# Swapping residues in a minibinder against a YdhG-like protein

The target is a YdhG-like domain-containing protein from a Saprospiraceae bacterium.

Target sequence: MNYELFLDGLHQNQQLLIEIINQQLLSFPEITRKMRYKIPFYDYKSWICYLNPVKPDKVEMCYFRGKQLSNVQGLLEDRGRKLVSGVMLEDPRNLPMEALLDIFAEAVILDEEVNKKKS

Starting binder: MSEEELEALHEVLVEFAKAVLRALLEREGVSEEMIIMLLEVHDNEIRETIDARSENALEQILRVARKIVREYLEEQREQ

Backbone model:
Amino acid sequence: MNYELFLDGLHQNQQLLIEIINQQLLSFPEITRKMRYKIPFYDYKSWICYLNPVKPDKVEMCYFRGKQLSNVQGLLEDRGRKLVSGVMLEDPRNLPMEALLDIFAEAVILDEEVNKKKS
Amino acid sequence: MSEEELEALHEVLVEFAKAVLRALLEREGVSEEMIIMLLEVHDNEIRETIDARSENALEQILRVARKIVREYLEEQREQ
Repeated sequence: MNYELFLDGLHQNQQLLIEIINQQLLSFPEITRKMRYKIPFYDYKSWICYLNPVKPDKVEMCYFRGKQLSNVQGLLEDRGRKLVSGVMLEDPRNLPMEALLDIFAEAVILDEEVNKKKS
Repeated sequence: MSEEELEALHEVLVEFAKAVLRALLEREGVSEEMIIMLLEVHDNEIRETIDARSENALEQILRVARKIVREYLEEQREQ
């Protein structure tokens, strides 16, 4: 499934949320988007995050190493998950974009650090 | 049934669905690390598929677990 077909199947609010986040994340150098398990993943050296639709009209921005992130913004919730923490996105007109991008930048730095140790 | 009881039942059904999915993935030889990743990636899908008020909860559980395994195996072939 490609990205455009994925979007076409979503509620309009989810489409807006995903498009806004997608454009911001792809502006970072060396970030690529790949569709996996029918949802969009964003990679640096390894998996950084994915955008998961939540019915009826929300999107969760999920981080694979979310439990290792500082959460100084107070936005990440693990909801009992061992690895993942996410931010629930509800209103495309009122996104805390600076905070969201700070979390993403921290996750990219963590990914680089983890992958340097493996090499 | 109260809203609190329905929420508790839904959590139990979700955990059962995750146990079913884990068992199917183990049978396919999937590593523990990947199993945890798949359970967490698909958490919202599992929760949204299962309706605690439905007489068909077991069918919903089996359907979503098999769907996720099928999609994983298809992803592996395409790489």

All structures and outcomes here are computed, not measured.

## 1. R47→K/E48→K/Y72→F

Binder R47 sits near the like-charged target R79, binder E48 touches target V54 and K55, and binder Y72 rests on target Y37. Is this variant predicted to bind less well than the starting design?

Prediction: Yes, far less well. No reliable bound arrangement emerges. Reversing the charge beside target K55 may cause repulsion, but no swap is tested alone.

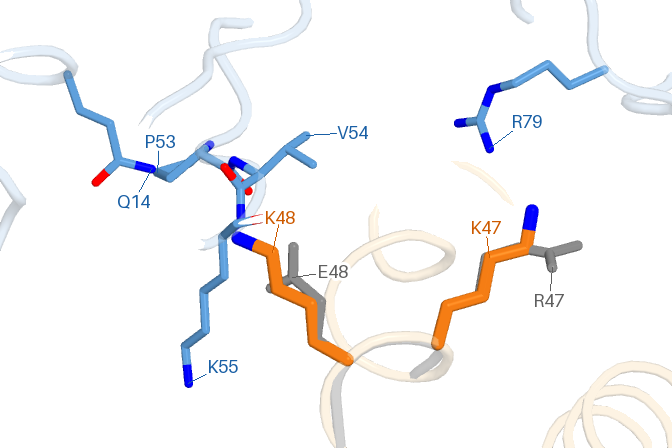
E48→K/R47→K on the earlier design's pose, with old side chains gray, new ones orange, and target residues, including V54, K55 and R79, blue. Throughout, dashed lines are the polar contacts of just the one model drawn; a bond that most other predictions lack is treated as absent in the text.

## 2. M37→N/E40→K/E75→R

On binder helix 2, M37 contacts target W47 and F64, while E40 hydrogen-bonds to the backbone of target K82, L83 and V84. Binder E75 touches target R36 and Y37. Do these swaps improve predicted binding?

Prediction: No, it gets much worse, and the binder's placement becomes uncertain. Lysine cannot accept hydrogen bonds as glutamate does, which is one possible cause.

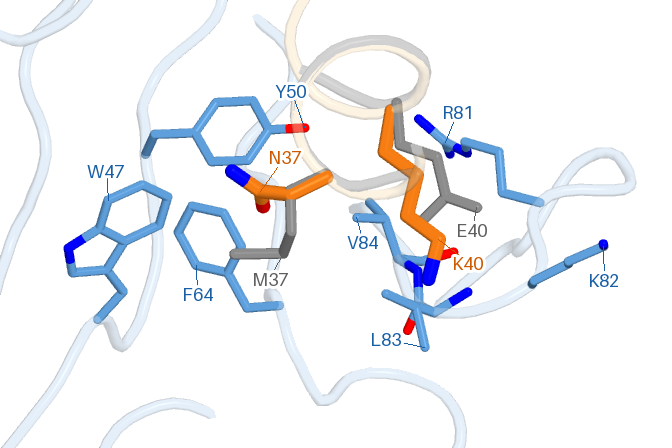
E40→K/M37→N on the earlier pose, with target W47, F64 and R81 to V84.

## 3. M37→R/E40→S/E75→D

The same binder residues change: M37 by the target's aromatic rings, E40 at its loop backbone, and E75 by its R36 and Y37. How does predicted affinity respond?

Prediction: It falls sharply, with no convincing complex. Arginine may suit the aromatic patch poorly, and serine may be too short to reach the loop, though their effects cannot be separated.

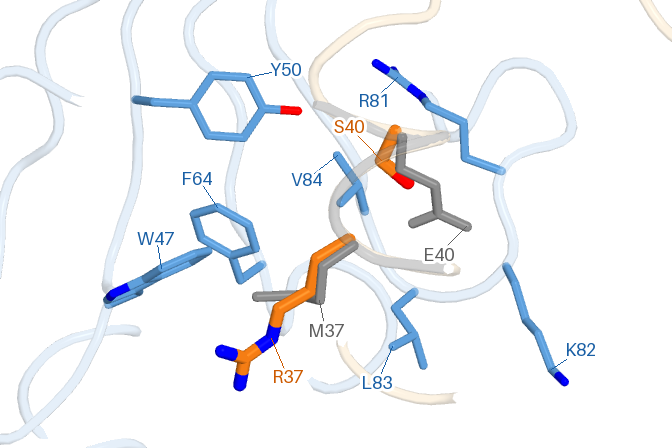
E40→S/M37→R with target W47, Y50, F64 and R81 to V84.

## 4. M37→L/D43→E/K67→E

Binder M37 lies against target W47 and F64, binder D43 forms a salt bridge with target R79, and K67 on binder helix 3 has no lasting contact. Is this variant expected to be a poorer binder?

Prediction: No, a better one, and it becomes the best design so far. Binder L37 touches target F64 and L83, binder E43 loses the bridge, and binder E67 forms one with target K38. That charge pairing may help, as may the altered hydrophobic fit.

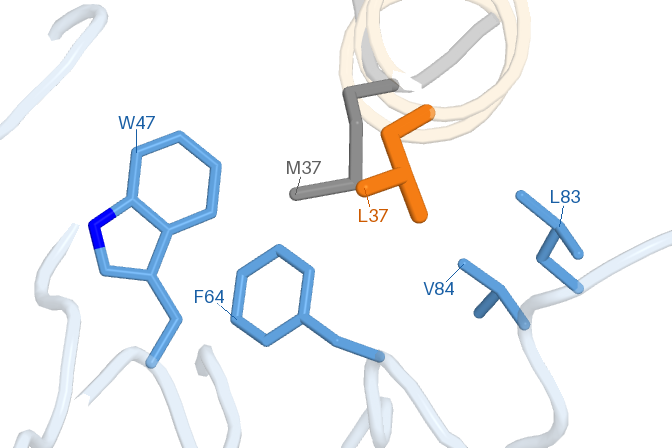
M37→L with target W47, F64, L83 and V84.

## 5. R53→N

R53 lies in a binder loop, without a steady target partner. Will this swap let the modelled binder engage more strongly?

Prediction: Yes, more strongly, and it is carried forward. The asparagine also stays off the target. Elsewhere, binder V41 gains contact with target F64, while salt bridges to target K34 and K38 lapse. These shifts do not clearly explain the gain.

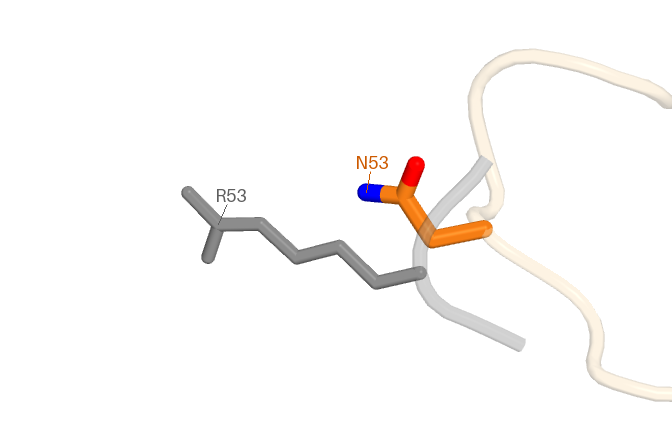
R53→N, with no target residue close enough to draw.

## 6. E7→R

E7, on binder helix 1, makes no persistent target contact. What is this swap's computed effect on binding?

Prediction: Negative, and strongly so. Arginine finds no partner either, and binder V41 loses touch with target F64. The charge reversal may act indirectly, but the contacts do not show how.

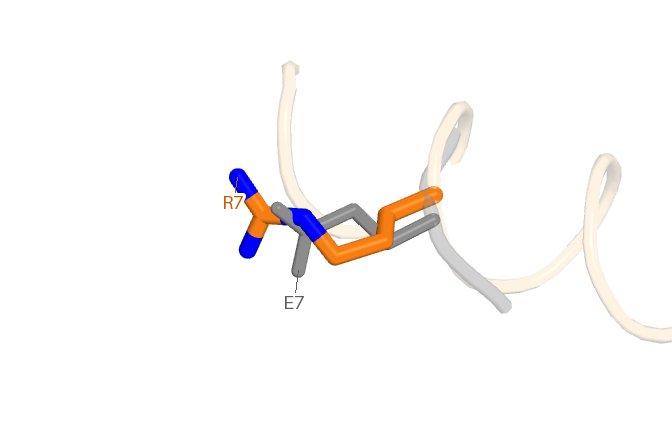
E7→R, with no target residue within drawing range.

## 7. L37→I/E55→D/E67→K

Binder L37 nestles against target F64 and L83, E55 in a binder loop has no steady contact, and binder E67 grazes target K38. Is this variant predicted to bind less well than the best design so far?

Prediction: Yes, far less well. It has no dependable position on the target. Isoleucine branches close to the backbone and may fit this helical site poorly, although the other swaps could contribute.

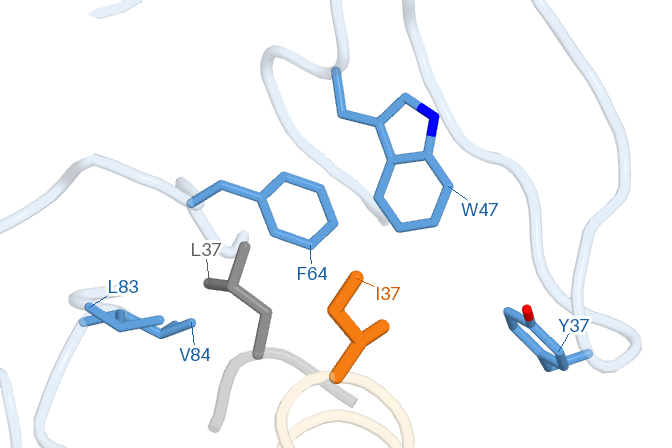
L37→I with target Y37, W47, F64, L83 and V84.

## 8. E78→P

E78, at the end of binder helix 3, only brushes target K34. Does proline make predicted binding better?

Prediction: No, it stays about the same, and the swap is not kept. Proline makes no lasting contact. It usually disrupts helices, but probably has little to disturb so near the chain's end.

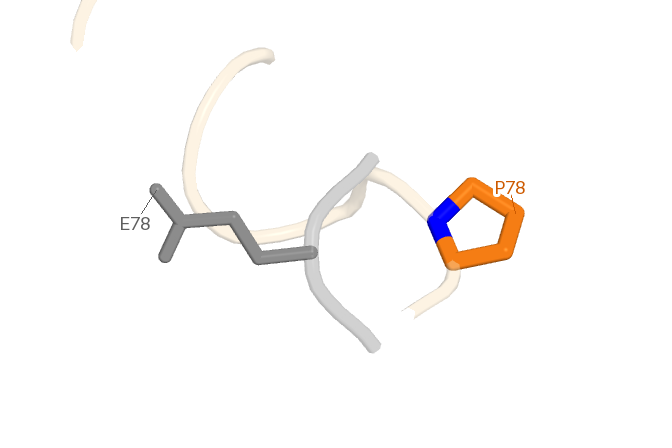
E78→P, with the old binder laid onto the new pose and no target residue near enough to show.

## 9. L37→I/N44→Y/E48→Q

Along binder helix 2, L37 meets target F64 and L83, N44 skims target N52 to V54, and E48 leans on target K55. What happens to predicted affinity?

Prediction: It drops steeply, leaving no trustworthy binding geometry. Tyrosine may crowd the target strand, and glutamine removes a charge beside target K55. Isoleucine also remains a suspect.

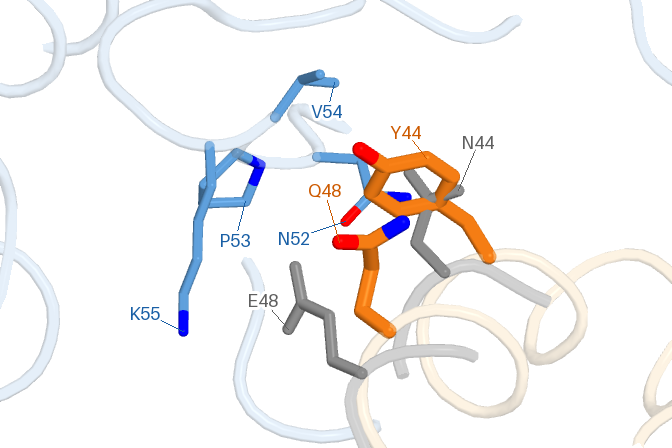
N44→Y/E48→Q with target N52, P53, V54 and K55.

## 10. E45→Q

E45, on binder helix 2, has no regular target partner. Is this variant expected to be a poorer binder than the best design so far?

Prediction: Yes, a much poorer one. Glutamine lightly touches target Y37, and binder E71 loses its hydrogen bond to that residue's backbone. This loss may matter, even though binder E67 regains its bridge to target K38.

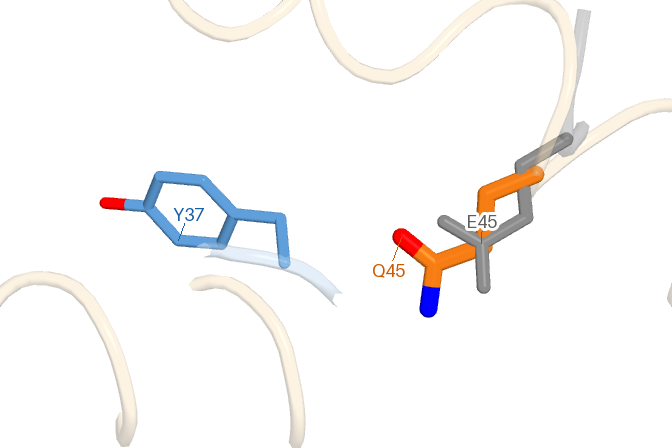
E45→Q with target Y37.

## 11. L38→I

L38, on binder helix 2, presses against target Y37. Will isoleucine let the modelled binder engage more strongly?

Prediction: No, far less strongly. The binder can no longer be placed reliably. Both side chains are hydrophobic and equal in size, so shape or helix preference probably makes the difference.

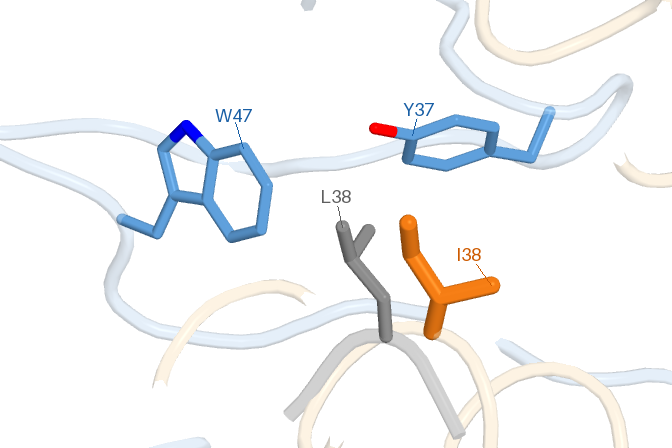
L38→I with target Y37 and W47.

## 12. E40→Y/I68→E/E75→R

Binder E40 holds the backbone of target K82 to V84. On binder helix 3, I68 touches target Y37, and E75 forms salt bridges with target K34 and R36. What is the predicted effect on binding?

Prediction: Negative, by a wide margin. No clear complex forms. Each swap could hurt: tyrosine removes the loop's carboxylate partner, glutamate charges a hydrophobic contact, and arginine faces positive residues.

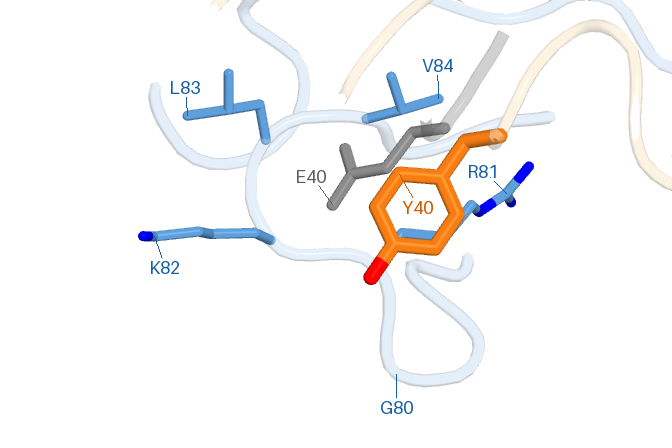
E40→Y with target G80 to V84.

## 13. L37→I/E40→D/R63→E

Binder L37 contacts target F64 and L83, binder E40 hydrogen-bonds to the target loop, and R63 on binder helix 3 has no steady partner. Do these swaps improve computed binding?

Prediction: No, it is much worse, and the bound position is unresolved. Aspartate keeps the charge but may fall short of the loop. Its effect cannot be separated from those of the other swaps.

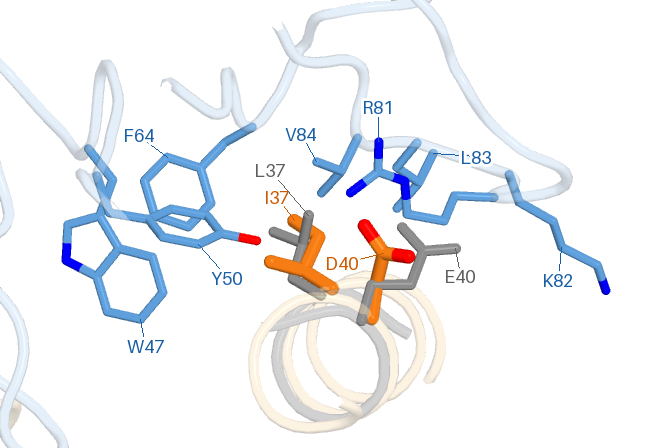
E40→D/L37→I on the earlier pose, with target W47, F64 and R81 to V84.

## 14. H42→N

H42, on binder helix 2, rests against target Y37. How does predicted affinity change?

Prediction: It rises, giving a new best design so far. Asparagine keeps that contact. Binder V41 now reaches target F41, binder N44 hydrogen-bonds to the backbone of target P53, and binder E45 meets target K38. The smaller side chain may let the helix settle closer.

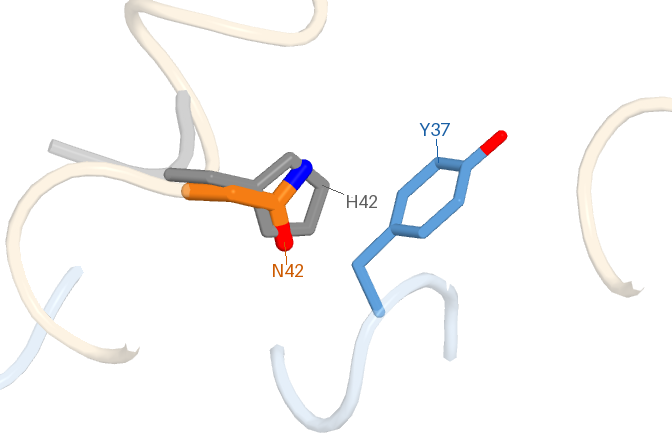
H42→N with target Y37.

## 15. I68→A

I68, on binder helix 3, also lies against target Y37. Is the alanine variant predicted to bind less well than the best design so far?

Prediction: Yes, far less well. Alanine still touches the tyrosine, and binder E67 gains a bridge to target K38. A lone methyl group probably covers the ring, or supports the binder's core, less effectively.

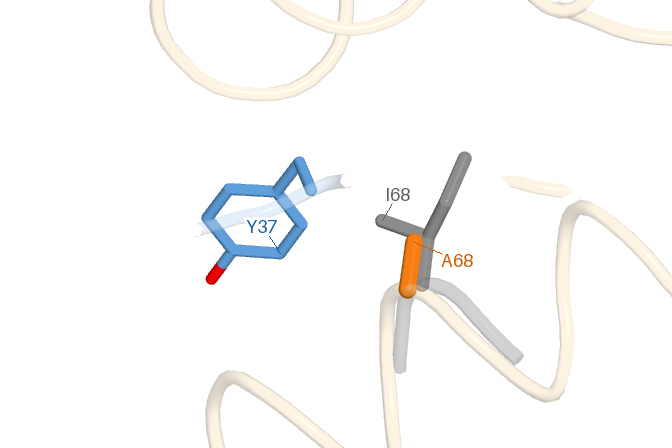
I68→A with target Y37.

## 16. V12→A/L37→W/E45→Q

V12, on binder helix 1, has no lasting target contact. Binder L37 touches target F64 and L83, and binder E45 now forms a salt bridge with target K38. Is this variant expected to be a poorer binder?

Prediction: No, a better one, and all three swaps are kept. Binder W37 spans target W47, F64, R65 and L83 and hydrogen-bonds to the backbone of target F64. Binder A12 stays off the target, and binder Q45 touches target K38 without the bridge. Tryptophan's broad ring plausibly helps, but it is not tested alone. E45→Q hurt in variant 10, so its cost may be outweighed here or depend on its surroundings.

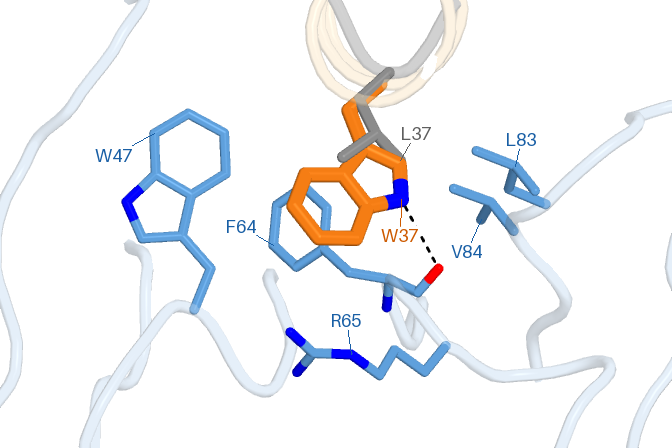
L37→W with target W47, F64, R65, L83 and V84.

## What the predictions favor

Variant 16 is the best overall, with a confidently modelled interface and far better predicted binding than the start. It carries V12→A/M37→W/H42→N/D43→E/E45→Q/R53→N/K67→E.

Final binder: MSEEELEALHEALVEFAKAVLRALLEREGVSEEMIIWLLEVNENQIRETIDANSENALEQILRVAREIVREYLEEQREQ

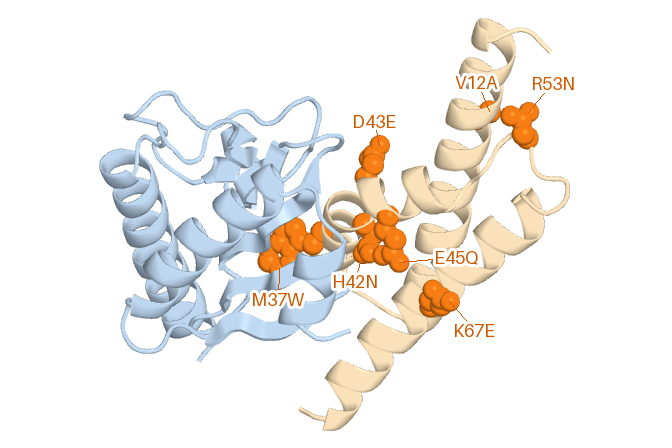
The whole final complex, with the target pale blue, the binder pale orange, and side chains that differ from the start as orange spheres.

On binder helix 2, the predictions favor a large hydrophobic residue at position 37, with tryptophan in the best design, against target W47, F64 and L83. Binder V41 adds nonpolar contact with target F41, Y50 and F64. Binder position 40 appears to need glutamate for the backbone of target K82 to V84, although it is only ever replaced alongside other swaps.

Around target Y37, the predictions favor leucine at binder position 38, a compact asparagine at 42 and isoleucine's bulk at 68. On binder helix 3, E71 hydrogen-bonds to that tyrosine's backbone, and E75 offers a negative charge to target K34 and R36.

Single swaps argue against binder L38→I, I68→A, E7→R and, in at least one setting, E45→Q. Combined swaps argue, less directly, against isoleucine or strongly polar residues at binder position 37, replacing binder E40, and positive charges at binder positions 48 and 75.